The target was an ABC transporter Uup C-terminal domain-containing protein from an Anaerolineae bacterium: MSDDLTQAQLYQKLVLAYEELDKKIDALMESVGGHTENMSPRDVQLYRQLAGERDELYNQIKEIEAGWLNDEQ

The starting binder was an antibody Fv: VH: QVQLKESGPGLVAPSQSLSITCTVSGFPLIFLDVHWVRQPPGKGLEWLGIIGLAGYEKYDSALMSRLSISKDNSKSQVFLKMNSLQSTDTAMYYCASGRLSLMELPLYWGQGTLVTVSA VL: DVLMTQTPLSLPVSLGDQASISCRSSQILLEPNGDSTLEWYLQKPGQSPKLLIYKISNRFSGVPDRFSGSGSGTDFTLKISGVEAEDLGVYYCFQSAFAFYTFGGGTQLEIK

This is the structural model for those sequences.
Amino acid sequence: MSDDLTQAQLYQKLVLAYEELDKKIDALMESVGGHTENMSPRDVQLYRQLAGERDELYNQIKEIEAGWLNDEQ
Amino acid sequence: QVQLKESGPGLVAPSQSLSITCTVSGFPLIFLDVHWVRQPPGKGLEWLGIIGLAGYEKYDSALMSRLSISKDNSKSQVFLKMNSLQSTDTAMYYCASGRLSLMELPLYWGQGTLVTVSA
Amino acid sequence: DVLMTQTPLSLPVSLGDQASISCRSSQILLEPNGDSTLEWYLQKPGQSPKLLIYKISNRFSGVPDRFSGSGSGTDFTLKISGVEAEDLGVYYCFQSAFAFYTFGGGTQLEIK
């Protein structure tokens, strides 16, 4: 990871990565017809992995936003 | 406080295209997901689509072939376009923002703009 | 896609009554990571919708404690204890689980 990224560049990178994970989750759900009961054990494992990675990115994004938005005391 | 306001054409002929602009104020659009929702007169709410912070678009599956959502962060505007209008597209059209307060939900709503599709 | 079915379509009540509104989804709303989400909105006449309940049972800021949400799986309920005049309008359930977004058909709460 580059230590030279500005906070603005890091934010943009995190938001793009977050939305790439959203796309993968949406594609997974589309592949099972939008029904969780159609998910194989492998589909469930993949879903959990993608959602966990997305949650971690979400937390990092919100931490940066809190530093910019001083009205959130 | 985030505020949203829709601006649309009012009356549109069948088979034409609809363009609606959502203007966001009081908070930067770059931090917001924006939903589009419509409500035919006397009927329920219908979710149309969302545009994410980085521009990822999702659409209702039944309408996706006719819809596009885009935005211009520098103008704080989000755009809805719908092609091939029919009378059943007559509705109040809302934009609504989410995500700032930890929720990906339509939380702050505009007042809506009525679009009538009529000969 | 997930379909959301609300019952009843119309619910006439007297002020002070308890009201109970049902929402049923076409699939289980439990995500594989254990999260379960369903929302309730109120649209008063001439107004935009307002969030009441998120994640099944959490009241949004400023929502009176006479509103409570419950449910799991495919069956969800909004209860209003001691209906007041300002509670009248159309209630919608909304689901956002699995990156799909769908409103229920609505339930009109009205004075009989």
């Amino acid at each position: 990871m580059s230590d030279d990224l500005t906070q603005a560049q890091l934010y943009q990178k995190l938001v793009l990565a977050y939305e790439e994970l959203d796309k993968k989750i949406d594609a997974l759900m589309e592949s099972v017809g939008g029904h969780t009961e159609n998910m194989s054990p492998r589909d469930v494992q993949l879903y959990r992995q993608l959602a966990g990675e997305r949650d971690e990115l979400y937390n990092q994004i919100k931490e940066i936003e809190a530093g910019w938005l001083n009205d959130e005391q | 406080q985030v505020q949203l306001k829709e601006s649309g054409p009012g009356l549109v002929a069948p088979s034409q295209s609809l363009s609606i602009t959502c203007t966001v104020s009081g908070f930067p659009l770059i931090f917001l997901d924006v939903h589009w929702v419509r409500q035919p007169p006397g009927k329920g709410l219908e979710w149309l689509g969302i545009i994410g912070l980085a521009g990822y678009e999702k659409y209702d599956s039944a309408l996706m072939s006719r819809l596009s959502i885009s935005k211009d962060n520098s103008k704080s505007q989000v755009f809805l376009k719908m092609n091939s209008l029919q009378s059943t597209d007559t509705a109040m059209y809302y934009c609504a923002s989410g995500r700032l307060s930890l929720m990906e939900l339509p939380l702050y709503w505009g007042q809506g703009t009525l679009v009538t599709v009529s000969a | 896609d997930v379909l959301m079915t609300q019952t009843p379509l119309s619910l006439p009540v007297s002020l002070g009554d308890q009201a109970s509104i049902s929402c049923r989804s076409s699939q289980i709303l439990l995500e594989p990571n254990g999260d379960s989400t369903l929302e309730w909105y109120l649209q008063k006449p001439g107004q935009s919708p307002k969030l009441l309940i998120y994640k099944i049972s959490n009241r949004f800021s400023g929502v009176p404690d006479r509103f409570s949400g419950s449910g799991s799986g495919t069956d969800f309920t909004l209860k209003i204890s001691g209906v007041e005049a300002e509670d009248l309008g159309v209630y919608y359930c909304f689901q956002s689980a699995f990156a799909f977004y769908t409103f229920g058909g609505g339930t009109q709460l009205e004075i009989k």

The site was largely helical, with an acidic stretch (Glu19, Asp22, Asp26) and two hydrophobic patches, one around Tyr11, Val15 and Trp68 and another around Met29 and Tyr47. Numbering is sequential along each chain; H: and L: mark the binder's heavy and light chains, and target residues carry no prefix. All structures and outcomes were model predictions, untested by experiment.

In our computational screen, H:F31Y+H:Y56F+L:I28N was predicted to weaken binding relative to the starting design. No reliable pose emerged. In CDR-H2, H:Tyr56 had hydrogen-bonded to Asp26, so losing its hydroxyl was a plausible cause, though the accompanying substitutions could have contributed.

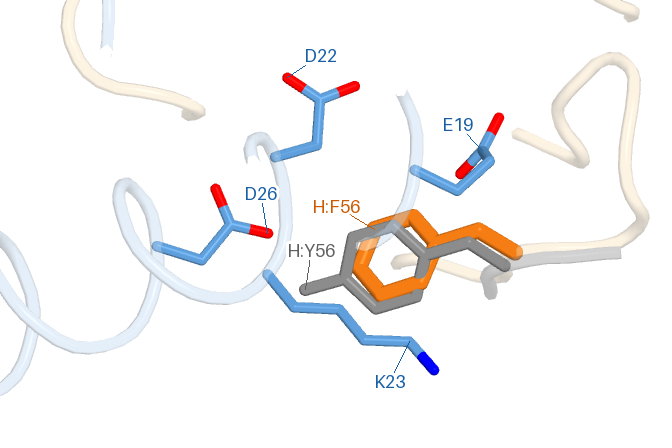
H:Y56F beside Glu19, Asp22, Lys23 and Asp26, with the old side chain gray, the new one orange and target residues blue. Only one of the repeated predictions is pictured each time, with dashes for its possible hydrogen bonds; only those that persist from model to model count as bonds in the text.

The L:N33P variant was predicted to associate far less readily than the running best, and could not be placed confidently. L:Asn33 in CDR-L1 had only grazed Arg48 and Ala51, so its contacts did not explain the result; proline may have distorted the loop backbone.

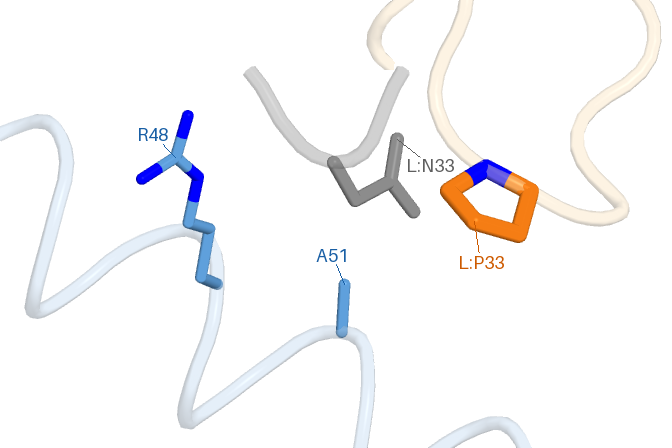
L:N33P laid onto the earlier pose, near Arg48 and Ala51.

According to the model, H:F27V+L:F98V+L:A99S likely diminished binding. H:Phe27 had rested against Leu69, and L:Phe98 against Met29, Thr36 and Tyr47. The shorter valines may have fallen short of these surfaces, although the new pose was uncertain.

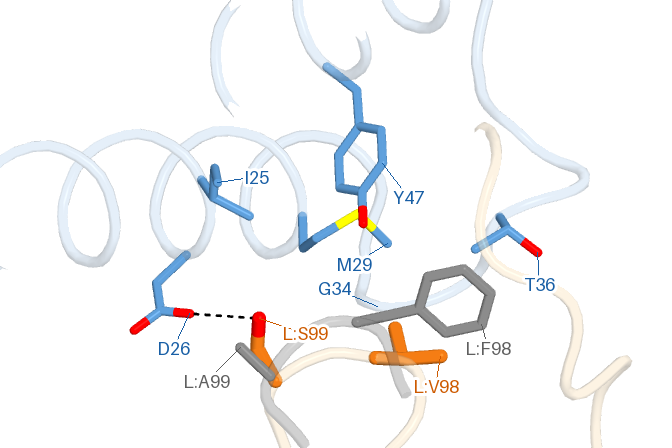
L:F98V+L:A99S near Asp26, Met29, Thr36 and Tyr47.

With H:R99I+H:L102W+L:E31W+L:P32Q, the binder likely ranked far below the running best. The two heavy-chain residues had made little contact, whereas L:Glu31 had hydrogen-bonded to Tyr47 and L:Pro32 had lain against Met39 and Tyr47. Disturbing that pair may have been costly, but no dependable pose showed it.

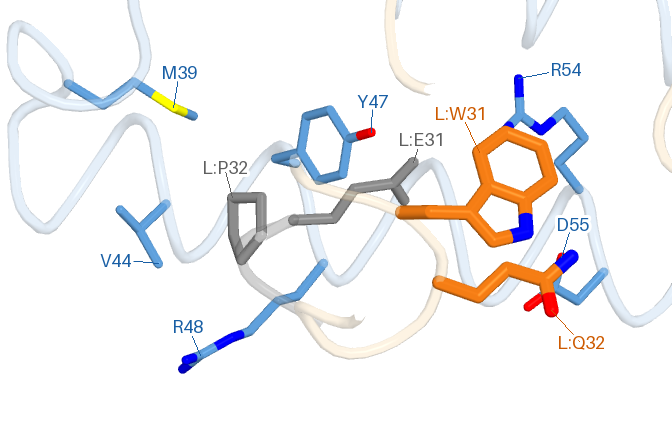
L:E31W+L:P32Q laid onto the earlier pose, near Met39, Tyr47 and Arg48.

The computed binding verdict on H:F31L+H:G55R+L:F100L was a large decline, with no settled pose. The substitutions removed aromatic rings from beside Tyr11, Trp68 and Met29. Arginine may also have strained CDR-H2 where the backbone of H:Gly55 had bonded to Glu19.

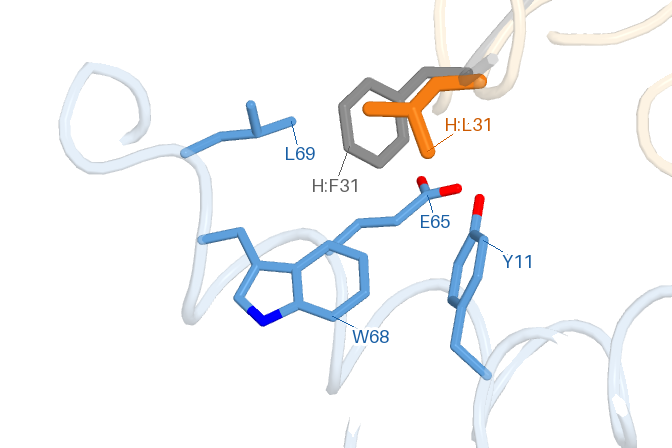
H:F31L laid onto the earlier pose, near Tyr11 and Trp68.

In the screen, H:K58E+H:L102G+L:F98W was predicted to weaken binding greatly. H:Lys58 had formed a salt bridge with Asp26, which glutamate would be expected to repel, and tryptophan may have crowded the Met29 patch. The pose was unresolved, and neither effect was isolated.

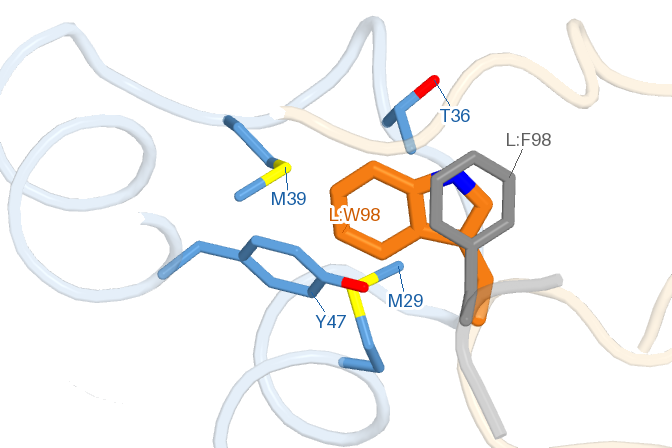
L:F98W laid onto the earlier pose, near Met29, Thr36 and Tyr47.

By the model's account, H:F31Y+H:G52Q+L:A99I likely enhanced binding greatly, and it became the running best. H:Gln52 lay against Glu19 and hydrogen-bonded to Asp22, offering a donor to a carboxylate where glycine had no side chain. H:Tyr31 retained the contacts with Tyr11 and Trp68. L:Ile99 reached Asp26 and Glu30, while L:Phe100 left Met29 and Gly34.

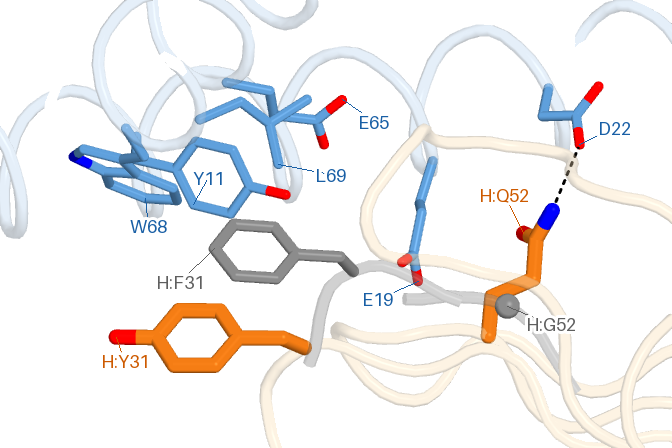
H:F31Y+H:G52Q with Tyr11, Glu19, Asp22 and Trp68.

With H:Y56R, the binder likely ranked far below the running best. Arginine formed salt bridges with Asp22 and Asp26, but of the tyrosine's broad packing along the helix it kept only Lys23. Backbone bonds from this position and H:Gly55 to Glu19 also disappeared. Complementary charge apparently could not replace the fit of the ring.

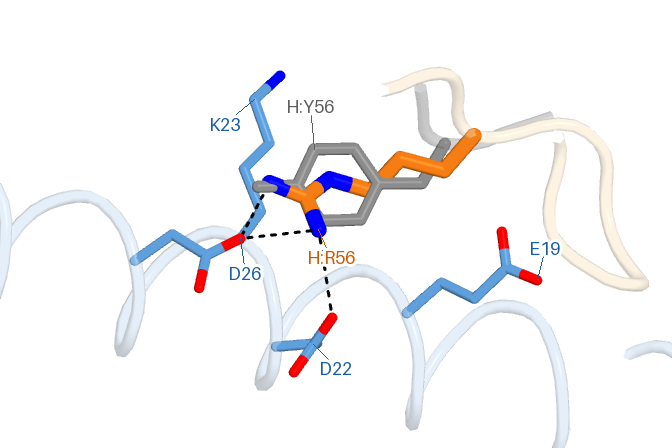
H:Y56R beside Glu19, Asp22, Lys23 and Asp26.

For the reversion L:I99A, the computed verdict was roughly steady binding, and isoleucine was retained. Alanine still met Asp26 but no longer Glu30. The earlier gain therefore probably owed more to the heavy-chain pair than to this CDR-L3 position.

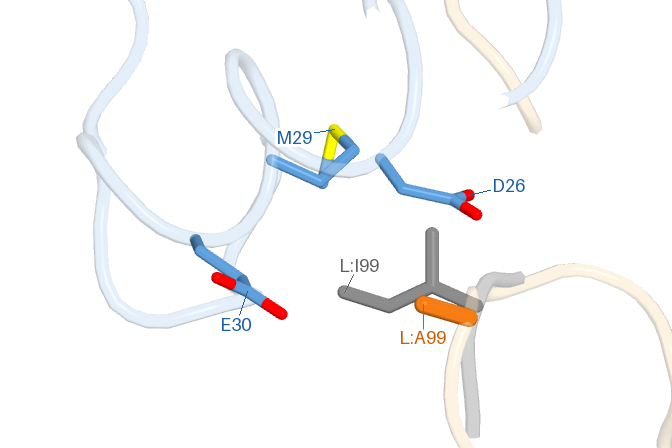
L:I99A near Asp26, Met29 and Glu30.

In our screen, H:Y31I+H:K58R+H:L100R+L:Q27N was predicted to weaken binding sharply. It replaced the ring against Tyr11 and Trp68, the lysine now bridging Asp22 and Asp26, a leucine against Glu65 and a glutamine bonded to the Gly34 backbone. Without a trustworthy pose, the loss could not be apportioned.

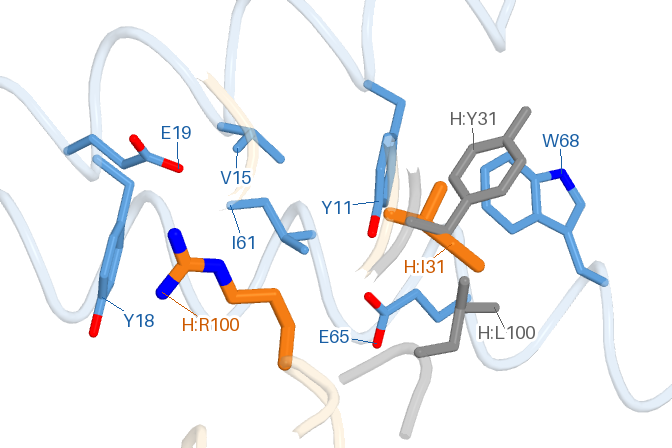
H:Y31I+H:L100R laid onto the earlier pose, near Tyr11, Tyr18, Glu65 and Trp68.

The H:A54L variant was predicted to associate far less readily than the running best. H:Ala54 had nestled against Val15, Leu16 and Glu19, its backbone bonded to the last. Leucine was probably too bulky for so close an approach, though the model gave no firm placement.

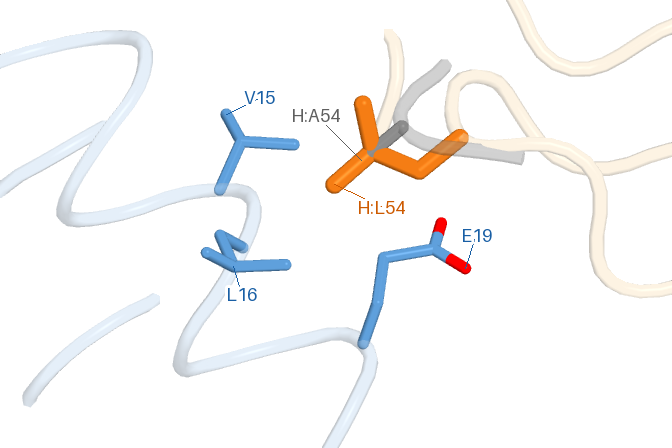
H:A54L beside Val15, Leu16 and Glu19.

According to the model, H:L53I likely enhanced binding, and it was carried forward. Isoleucine kept the Val15 contact and the backbone bond to Glu19, though not the Tyr11 contact. Elsewhere, H:Glu104 gained a hydrogen bond and packing with Tyr18, and L:Gln27 met His35. The β-branched side chain may have subtly reseated the binder, since local contacts did not explain the gain.

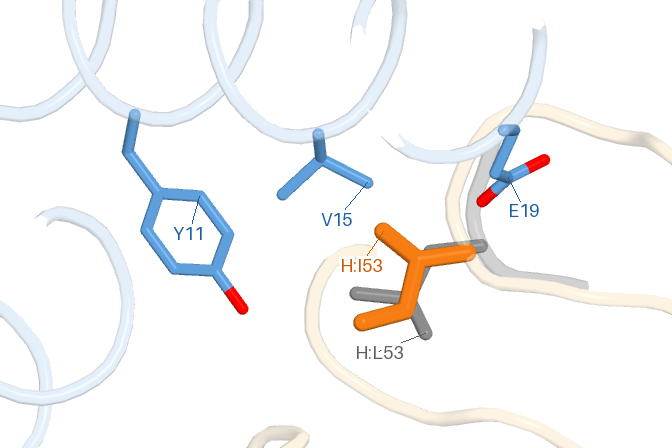
H:L53I beside Tyr11, Val15 and Glu19.

With H:I53L+H:Y56L+L:E31W+L:P32S, the binder likely ranked far below the running best. Besides the reversal at H:Ile53, H:Leu56 lost Asp26 and L:Trp31 only brushed Tyr47, where glutamate had hydrogen-bonded. L:Ser32 exchanged the proline's contacts for a bond to Asp55. Losses on both chains presumably added up.

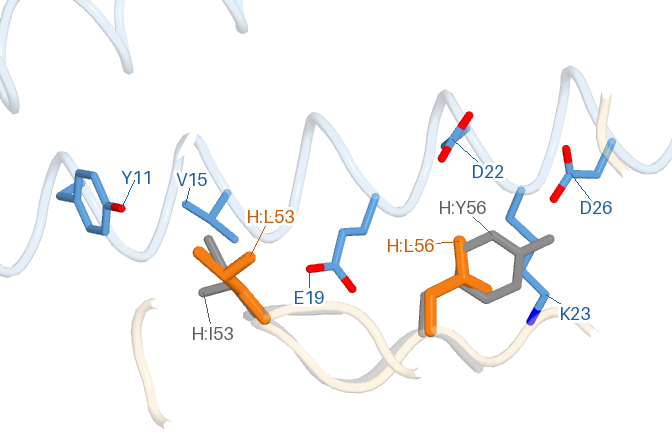
H:I53L+H:Y56L with Val15, Glu19, Asp22 and Asp26.

The computed verdict on L:F100Y was essentially unchanged binding, so the running best stood. Phenylalanine had by then no stable contact, whereas tyrosine leaned on Glu30 and hydrogen-bonded to it. The loss of packing between H:Glu104 and Tyr18 may have offset this.

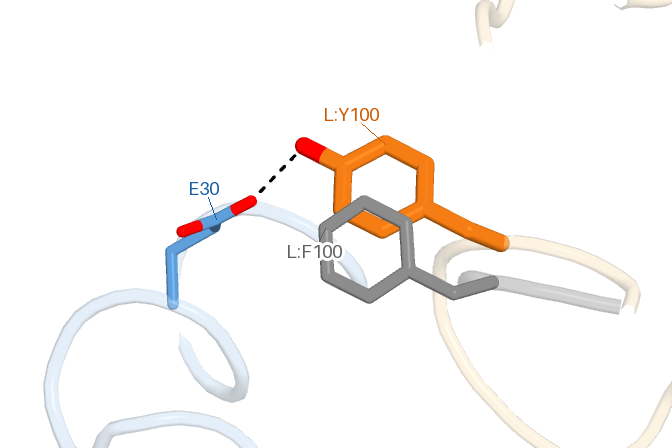
L:F100Y beside Glu30.

In the screen, L:F98G was predicted to weaken binding. Glycine gave up the packing against Met29 and Thr36, while L:Glu31 lost Tyr47 and H:Ala54 lost Val15. A side chain here seemed to help steady the wider interface.

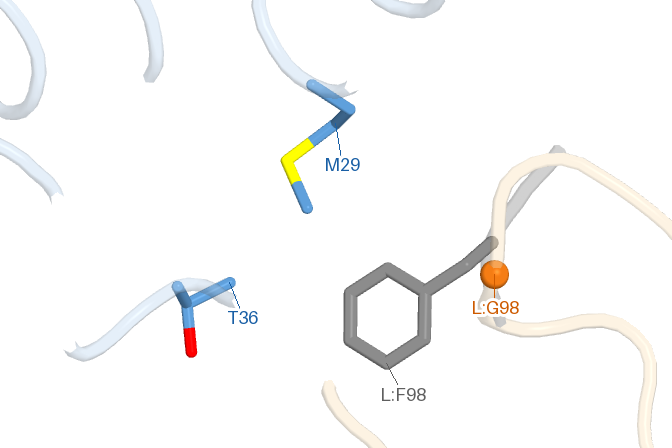
L:F98G near Met29 and Thr36.

The H:K58N+H:L100N+L:P32V+L:I99H variant was predicted to associate far less readily than the running best, and its pose remained undefined. Neutral H:Asn58 could not preserve the salt bridges to Asp22 and Asp26, a likely cost. The other substitutions altered residues that had touched Leu69, Tyr47 and Glu30, so no single cause was established.

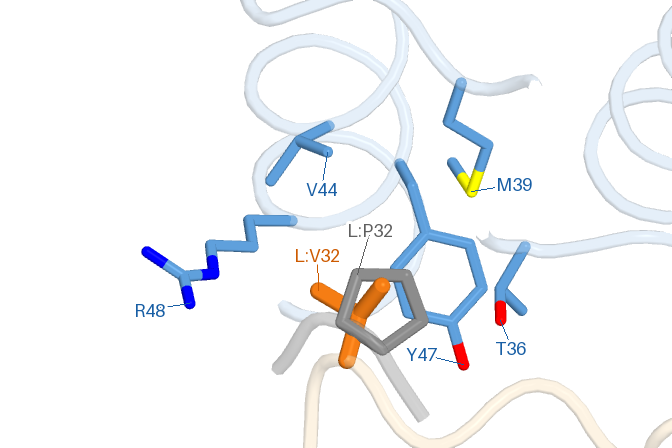
L:P32V near Met39, Tyr47 and Arg48.

By the model's account, H:M103G+L:P32F+L:F98H+L:F100Y likely enhanced binding, and it became the running best. The pose shifted: L:Phe32 settled against Tyr18, Arg54 and Tyr58, a surface suited to an aromatic ring, away from the proline's former partners. L:His98 only skimmed Met29 and Thr36, but L:Leu30 now covered both. L:Tyr100 bonded to Glu30, H:Gly103 lay lightly against Tyr58, and H:Glu104 lost Tyr18. The gain could be assigned only to the combination.

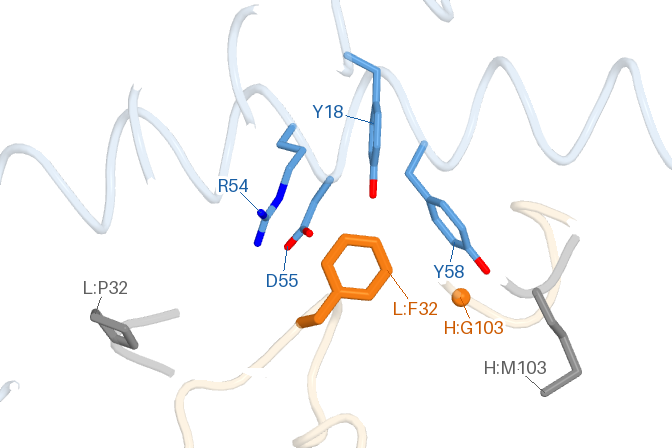
H:M103G+L:P32F near Tyr18, Arg54 and Tyr58, with the old binder laid onto the new pose.

With H:A54Y+H:Y56N+L:L30Q+L:N33S, the binder likely ranked far below the running best. H:Tyr54 reached Gln12 but no longer packed against Glu19, and H:Asn56 retained only Lys23. L:Gln30 abandoned the Met29 patch, while L:Ser33 lost the asparagine's hydrogen bonds to Asp55 and Asn59. New light-chain contacts with His35 and Thr36 apparently did not compensate.

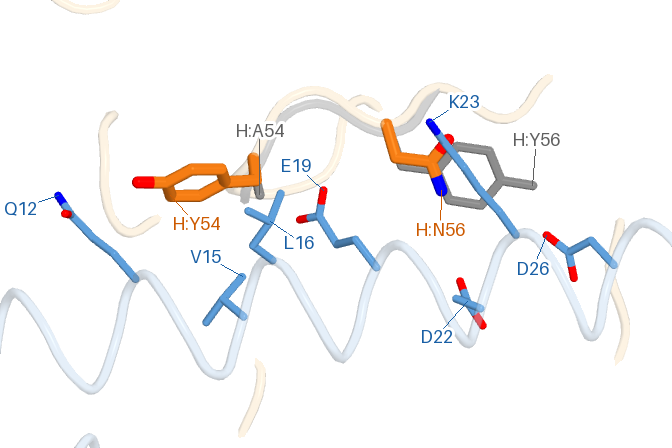
H:A54Y+H:Y56N with Gln12, Val15, Glu19, Lys23 and Asp26.

The best design overall, predicted to bind far better than the start and modelled with a confident interface, carried H:F31Y+H:G52Q+H:L53I+H:M103G+L:P32F+L:F98H+L:A99I+L:F100Y: VH: QVQLKESGPGLVAPSQSLSITCTVSGFPLIYLDVHWVRQPPGKGLEWLGIIQIAGYEKYDSALMSRLSISKDNSKSQVFLKMNSLQSTDTAMYYCASGRLSLGELPLYWGQGTLVTVSA VL: DVLMTQTPLSLPVSLGDQASISCRSSQILLEFNGDSTLEWYLQKPGQSPKLLIYKISNRFSGVPDRFSGSGSGTDFTLKISGVEAEDLGVYYCFQSAHIYYTFGGGTQLEIK

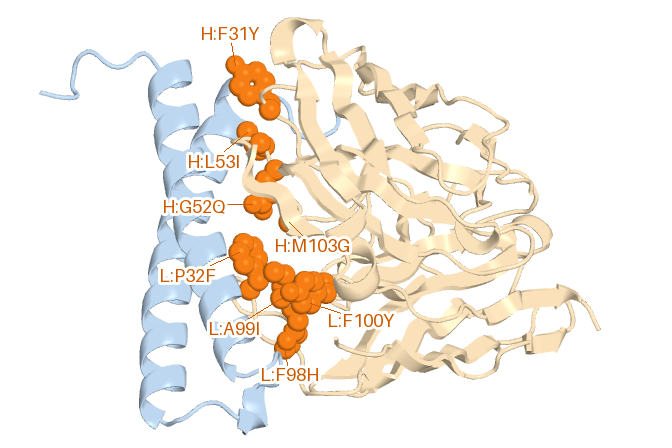
The final complex, with the target pale blue, the binder pale orange and side chains that differ from the start as orange spheres.

The predictions favored a CDR-H2 fitted closely to the acidic helix, its backbone bonded to Glu19. Single substitutions supported a β-branched H:Ile53, a small H:Ala54 and an aromatic, hydrogen-bonding H:Tyr56. Combined substitutions suggested a neutral donor at H:Gln52, a positive charge at H:Lys58 and a ring at H:Tyr31. On the light chain, the favored arrangement covered Met29 and Thr36 with a hydrophobic side chain, either L:Phe98 or L:Leu30, and in the final pose set aromatic L:Phe32 and polar L:Asn33 beside Tyr58. L:Ile99 and L:Tyr100 mattered little when tested singly. The predictions argued against bulk at H:Ala54, proline at L:Asn33, glycine in place of L:Phe98, removing the positive charge of H:Lys58, and trading the ring of H:Tyr56 even for new salt bridges.